# Substitutions in a nanobody against a nuclear transport factor 2 family protein

A tryptophan on one of the target's strands was the landmark of this site, with other aromatic side chains nearby and acidic loops beyond them. The target was a nuclear transport factor 2 family protein from Actinomycetota, and the binder was a 125-residue nanobody. All structures and effects described here came from prediction, not measurement.

Target sequence: MDQQTTAVDRFLDALRDATIPGCDAWASDAVLDATVPHWRFHARGADAIRATYRQWFADPGRFEELQRQPVPGGEVVRYVLAWTEDGVPHTAHHAHFLGVDGDRIVTDVVLCGGRWPAALMAEMEAADAV

Starting nanobody: QVQLQESGGGLVQPGSSLRLSCAASGFTFDDYDMHWVRQAPGKGPEWVSIIGGYNGITNYATSVKGRFSISRDNPSKTLYLQMNSLRPEDSAVYYCARAPRGTFDYEIILRHAYRGQGTQVTVSS

Folding the sequences together gives this model.
């Protein structure tokens, strides 16, 4: 029985496990369109995309939240990914619009809400409490 | 231990140029975006510029765009800021900074990055 993982599965596993350099999830001509706080940029080609995500997700972690929604031609993914960096817990808050062709991601539109250390998360929680 | 050491500041006249350096150690320099931030007396800190580790992407605060140029030399673990056409309002202590990986939010950069002792830049006639 087939236990094949999809390109999106392999991408999400590589983010969580910090195994991006070996991840084959992208088409060779895939495009990342990244919107982050104060900035927007593109990475063109699978190697450039790996270089970006390798830098962003270099420490193994876990998904604290993960929501996946199939759509025509791909998938929408939203997550909170937690990791420890320099002994400090962090979270990343991302949404992706992923276009898929065959078993490869061809487009990745990522919206980054932030990458927050524990101290900032504590401030947000305190402010959100009445 | 993360260590950052800025140098190259000084007292110069308006219109002059300076090149700041930042020697980095205690971490995998190539893996991190590097930043310049500055703080003038009696003011809050101000983000100045970023350069990406692997992707080499740069950006600048509007107040310095076109006049300042950030660069890095990964083999020597050194970050640079070339400051041209200096103005009195550029006077500040300049810090290089290392934020958490992939951080672009400058509240995080200004409040949570590692930074050095800083180097003073004074622009006056």
């Amino acid at each position: 029985m087939d236990q094949q993982t999809t390109a999106v599965d392999r991408f999400l596993d590589a983010l969580r496990d910090a195994t991006i350099p070996g991840c084959d999830a992208w088409a060779s001509d895939a495009v990342l369109d990244a919107t982050v706080p104060h900035w927007r940029f593109h990475a063109r080609g699978a190697d450039a995309i790996r270089a970006t995500y390798r830098q962003w997700f270099a420490d193994p972690g876990r998904f604290e939240e993960l929501q996946r929604q199939p759509v025509p031609g791909g998938e929408v993914v939203r997550y909170v990914l937690a990791w420890t960096e320099d002994g400090v817990p962090h979270t990343a808050h991302h949404a992706h619009f992923l276009g898929v062709d065959g078993d490869r991601i061809v487009t990745d539109v990522v919206l980054c809400g932030g990458r927050w250390p524990a101290a900032l998360m504590a401030e947000m929680e305190a402010a959100d409490a009445v | 231990q993360v260590q950052l050491q800025e140098s190259g500041g000084g007292l110069v006249q308006p219109g002059s140029s300076l090149r700041l350096s930042c020697a980095a150690s205690g971490f995998t320099f190539d893996d991190y975006d590097m930043h310049w931030v500055r703080q003038a007396p009696g003011k809050g800190p101000e983000w100045v510029s970023i350069i990406g580790g692997y992707n080499g992407i740069t950006n600048y605060a509007t107040s310095v765009k076109g006049r300042f140029s950030i660069s890095r030399d990964n083999p020597s673990k050194t970050l640079y800021l070339q400051m041209n056409s200096l103005r009195p309002e550029d006077s500040a202590v300049y810090y290089c900074a290392r934020a958490p990986r992939g951080t672009f939010d400058y509240e995080i950069i200004l409040r949570h990055a590692y930074r050095g002792q800083g180097t003073q830049v004074t622009v006056s006639s």

Numbering ran sequentially along each chain, without an antibody scheme. At the start, the binder's CDR2 lay against target W39, F41, R54 and Q55. Its CDR3 shared that surface and extended to target D59, E85, D86 and E123. Each round was compared with the parent, the best design up to that point.

## Round 1: Y54R

Y54R yielded a binder predicted to be looser than the parent. In CDR2, Y54 had rested against target R54 and Q55, with a backbone hydrogen bond to Q55. The variant could not be placed reliably, but exchanging an aromatic ring for a positive charge beside a target arginine was a plausible cause. Y54 was kept.

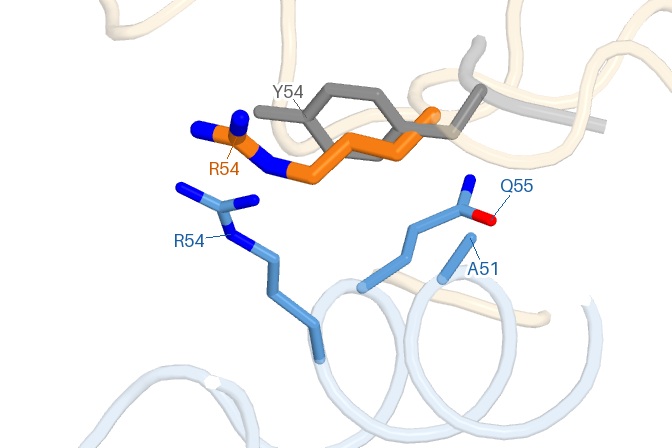
Y54R beside target A51, R54 and Q55, with the old side chain gray, the new one orange and target residues blue. Only one of the repeated predictions is pictured each time, with dashes for its possible hydrogen bonds; the discussion ignores those that don't recur across predictions.

## Round 2: R98N

The R98N variant was predicted to bind less strongly than the parent. R98, in CDR3, had formed a salt bridge with target D86. The new contacts were uncertain, although a shorter, neutral asparagine could not have preserved that charge pair. The arginine stayed.

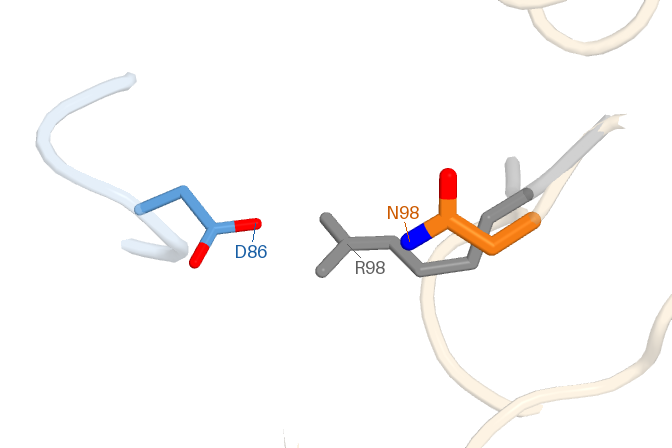
R98N near target D86, with the variant laid onto the parent's pose.

## Round 3: F104Y

With F104Y, predicted binding rose sharply. The CDR3 phenylalanine had sat among target V36, W39, F41 and W56. Tyrosine gave up F41, kept the others and added a hydrogen bond to W56, which suggested that its hydroxyl had found a polar partner in a largely hydrophobic patch. Elsewhere, binder D33 gained packing against target Q55, binder Y54 reached target A51, and binder N55 hydrogen-bonded to target T52. This variant became the parent.

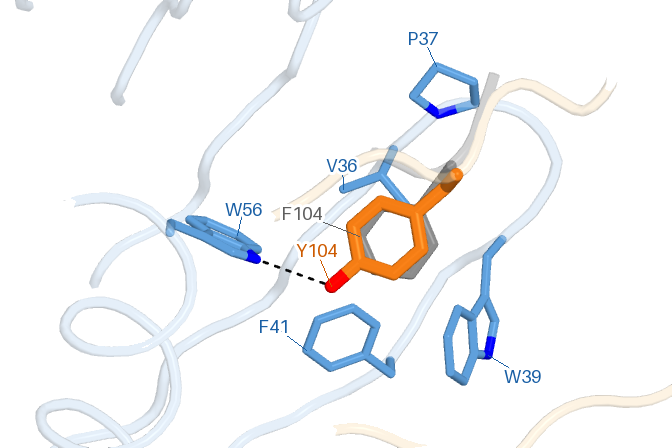
F104Y among target V36, P37, W39, F41 and W56.

## Round 4: N59V

Given N59V, the variant was expected to fall far short of the parent in binding. N59, in CDR2, had lain against target W39, and no dependable arrangement emerged for valine. Its short, branched side chain may have fitted the broad indole ring poorly. The substitution was dropped.

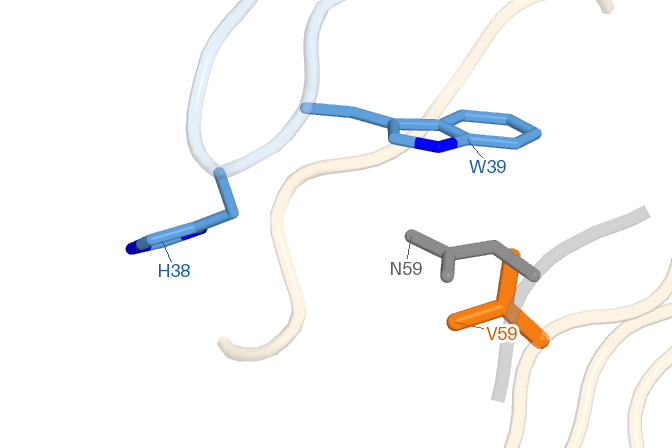
N59V beside target H38 and W39.

## Round 5: Y54D+I108L

Y54D+I108L yielded a much looser binder in the prediction. Binder Y54 had contacted target A51, R54 and Q55, while I108 in CDR3 had met target W116, P117 and L120. Aspartate removed a large ring and leucine shifted a branch point, so either could have disturbed the fit. The variant's pose was unresolved and the two effects could not be separated. Neither was retained.

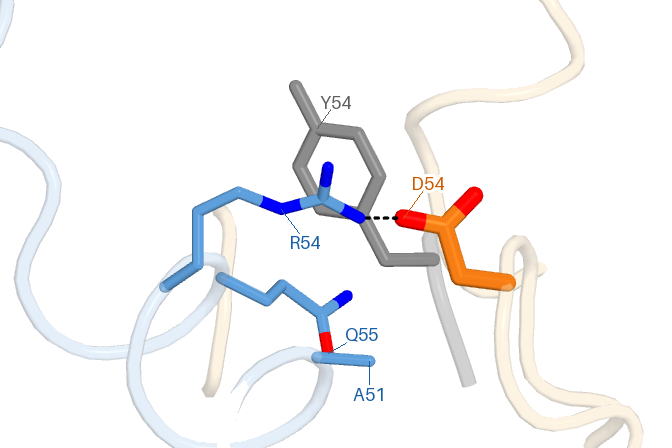
Y54D beside target A51, R54 and Q55.

## Round 6: D30E+Y104F

The D30E+Y104F variant was computed to bind far less strongly than the parent. D30, in CDR1, had only grazed target Q55, and glutamate found no lasting partner. Binder F104 returned to target V36, W39, F41 and W56, without the hydrogen bond to W56. Round 3 made this reversal the likelier cause, though D30E was never tested alone. The parent was unchanged.

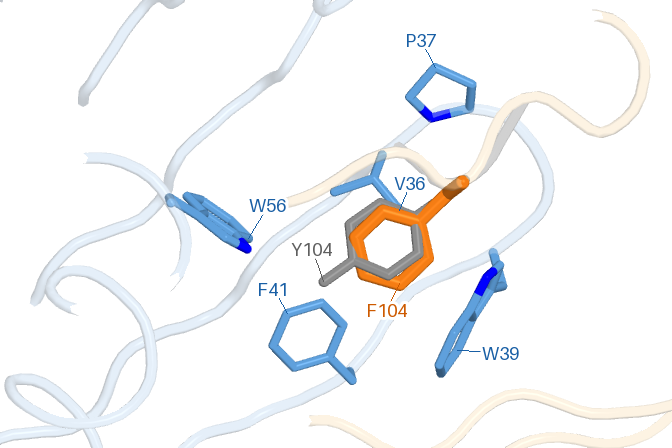
Y104F among target V36, P37, W39, F41 and W56.

## Round 7: Y104I

With Y104I, modelled binding dropped steeply. Isoleucine had neither the ring that had fitted against target V36, W39 and W56 nor a hydroxyl to bond with W56. Its own contacts could not be established, but the result agreed with a preference for both features at this position. Y104 stayed.

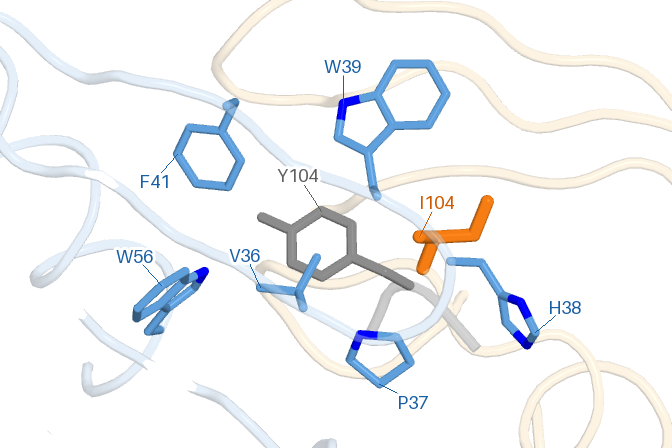
Y104I among target V36, P37, H38, W39, F41 and W56.

## Round 8: R98S

Given R98S, binding was expected to fall well below the parent's. Serine removed the binder's positive charge opposite target D86, and the variant had no trustworthy pose. Both short, neutral replacements had now lost ground, on different parents, which pointed to a need for arginine's charge, reach or both. R98 was kept.

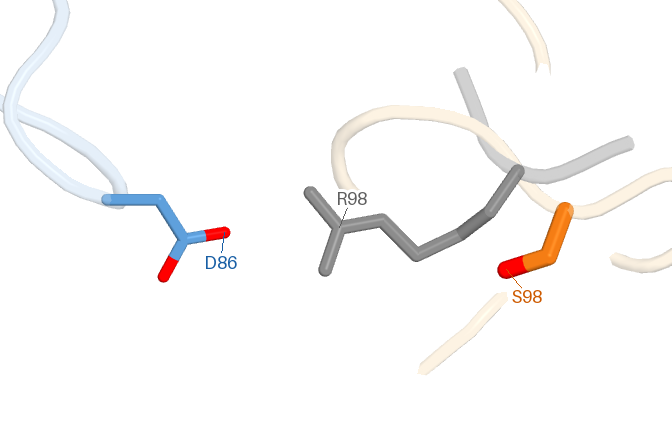
R98S near target D86.

## Round 9: D31M

D31M yielded a binder predicted to hold the target more loosely. D31, in CDR1, had made only glancing contact with target Q55, whereas methionine leaned on target R54 and formed a backbone hydrogen bond to Q55. Binder R101 also gained a hydrogen bond to the Q55 backbone, while binder D33 lost its packing there. These mostly added contacts did not explain the decline, and D31 stayed.

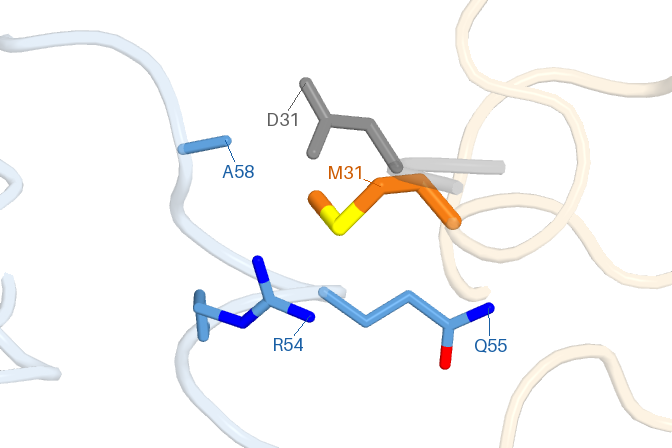
D31M beside target R54, Q55 and A58.

## Round 10: Y104F+Y106R

The Y104F+Y106R variant was predicted to bind much less strongly than the parent. In CDR3, F104 kept target V36 and W39 but lost W56, and R106 merely brushed target H38, where Y106 had packed. Binder Y32 gained a hydrogen bond to target E85, but binder D33 and G53 lost contacts with target Q55, as did binder I50 with target W39. Removing the Y104 hydroxyl probably contributed, while the share due to Y106R remained unknown. Both tyrosines were kept.

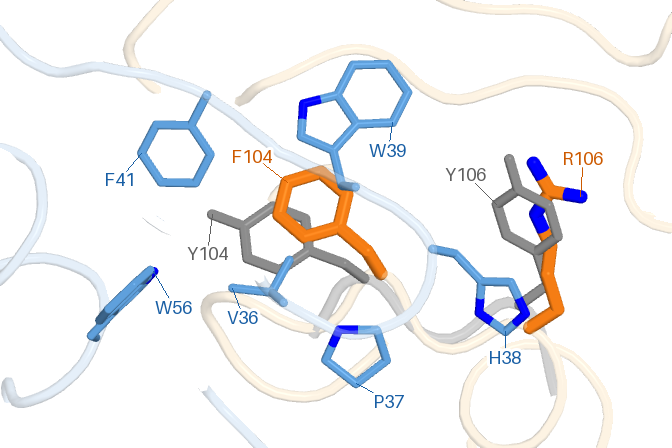
Y104F+Y106R with target V36, P37, H38, W39, F41 and W56.

## Round 11: G102E

With G102E, computed binding fell sharply. G102, in CDR3, had been in light contact with target Q55, W56 and R115. The variant could not be positioned with confidence. There may have been no room for a side chain, or the loop may have needed a backbone shape that favors glycine. G102 stayed.

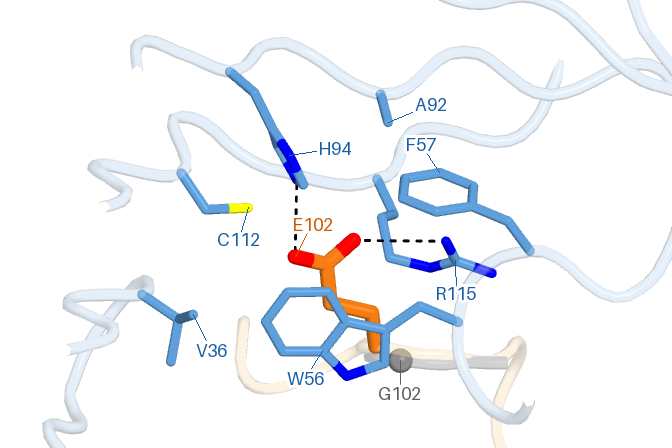
G102E among target V36, W56, F57, A92, H94, C112 and R115.

## Round 12: N59F

Given N59F, the variant was expected to surpass the parent in binding. Asparagine had packed against target W39 alone, while phenylalanine spanned W39 and F41, although binder I50 lost its contact with W39. Set beside N59V, this suggested that hydrophobicity was not enough and that the reach and flat face of a ring suited the target's aromatic pair. N59F joined F104Y in the new parent.

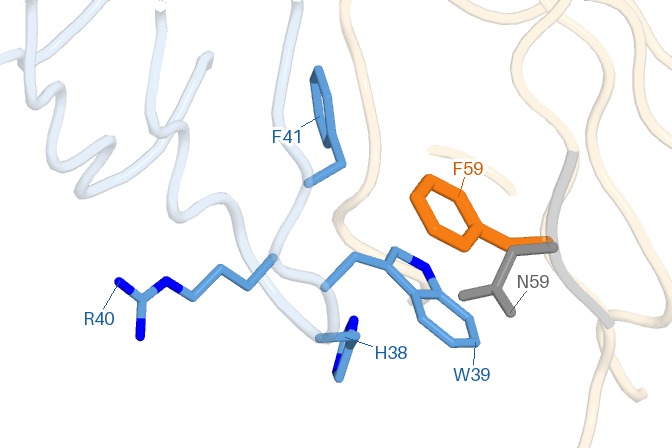
N59F beside target H38, W39, R40 and F41.

## Round 13: G102Y+H112V

G102Y+H112V yielded a binder modelled as far looser than the parent. In that parent's CDR3, G102 had made a backbone hydrogen bond to target R115, and H112 had rested on target P117. No reliable pose showed what replaced these contacts. A bulky residue in place of glycine was a reasonable suspect after G102E, but H112V could also have contributed. Both were discarded.

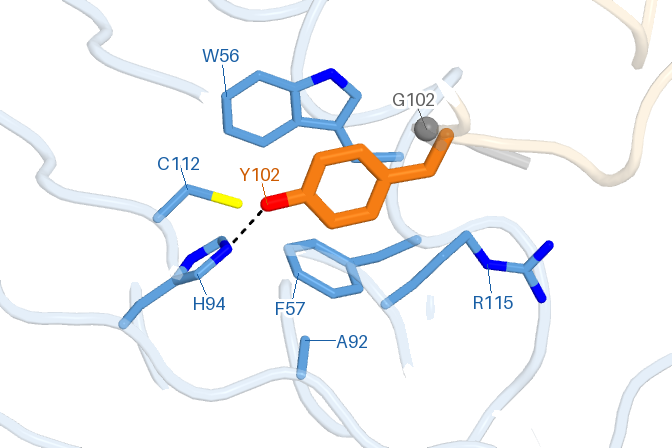
G102Y among target W56, F57, A92, H94, C112 and R115.

## Round 14: Y54L

The Y54L variant was predicted to bind far more weakly than the parent. Leucine still lay against target R54 and Q55, but lost A51 and the backbone hydrogen bond to Q55. Binder D31 and D33 also lost contacts with Q55, and binder N55 lost its hydrogen bond to target T52. Tyrosine therefore seemed to help seat both CDR1 and CDR2 on this target helix, consistent with the earlier replacements. Y54 was retained.

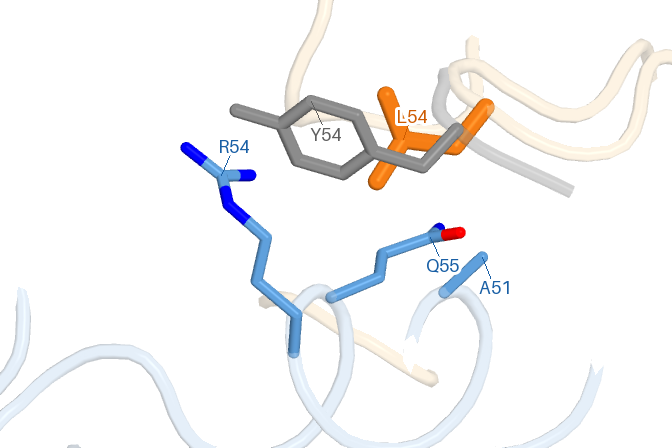
Y54L beside target A51, R54 and Q55.

## Round 15: R111F

With R111F, predicted binding dropped heavily. R111, in CDR3, had formed a salt bridge with target E123, whereas phenylalanine made no consistent target contact. Binder Y32 and D33 gained hydrogen bonds to target E85 and Q55, respectively. However, Q55 lost its backbone hydrogen bond with binder D31 and its packing with D33, and binder D105 came away from target P37. The missing charge pair was the simplest explanation, and R111 stayed.

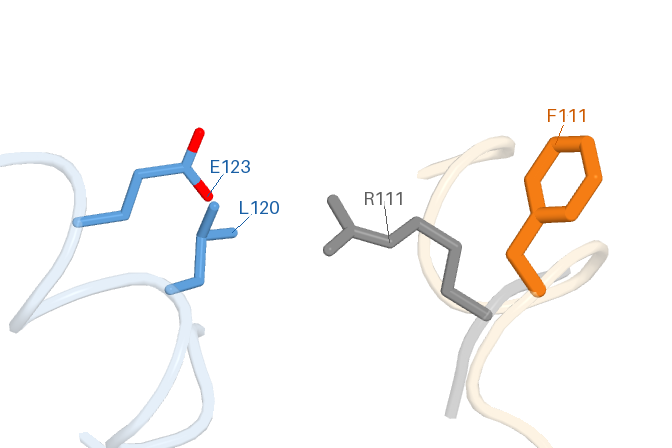
R111F near target L120 and E123.

## Round 16: D33E+H112Y

Given D33E+H112Y, the variant was expected to bind better than the parent. E33 in CDR1 still lay against target Q55, and Y112 in CDR3 still met target P117, while binder I108 lost contact with target W116. A longer acid might have fitted the glutamine better, and tyrosine rings often stack well on proline. With no new partners, though, the contacts did not explain the gain, and neither substitution could be credited alone. Both were carried forward.

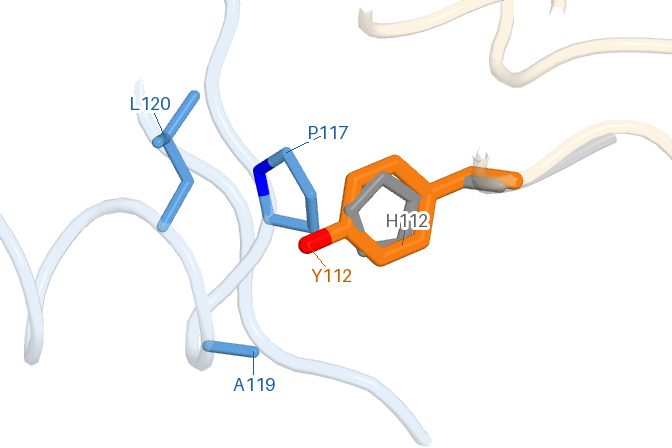
H112Y beside target P117, A119 and L120.

## The resulting nanobody

The best design carried D33E+N59F+F104Y+H112Y. It was predicted to bind far better than the starting nanobody, and its interface was modelled with confidence.

Final sequence: QVQLQESGGGLVQPGSSLRLSCAASGFTFDDYEMHWVRQAPGKGPEWVSIIGGYNGITFYATSVKGRFSISRDNPSKTLYLQMNSLRPEDSAVYYCARAPRGTYDYEIILRYAYRGQGTQVTVSS

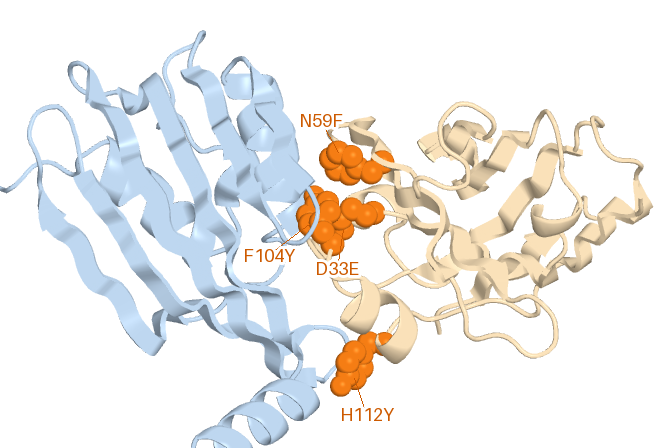
The whole final complex, with the target pale blue, the binder pale orange and side chains that differ from the start as orange spheres.

## What the predictions favored

The predictions favored aromatic side chains around target W39. Tyrosine suited binder position 104, where it combined packing with a hydrogen bond to target W56, and phenylalanine suited position 59, where it reached both W39 and F41. Against the target helix bearing A51, R54 and Q55, tyrosine was preferred at binder position 54.

In CDR3, they favored glycine at 102 and arginine at 98, opposite target D86. Arginine was also preferred at 111, although its salt bridge to target E123 was not among the final design's contacts. Binder E33 and Y112 were supported only as a pair.

The changes to avoid, by these predictions, were removing the ring at binder position 54, removing the hydroxyl or ring at 104, placing valine at 59, neutralizing either arginine and adding bulk at 102. Methionine at 31 was also disfavored despite its extra contacts, so touching more of the target did not by itself improve predicted binding.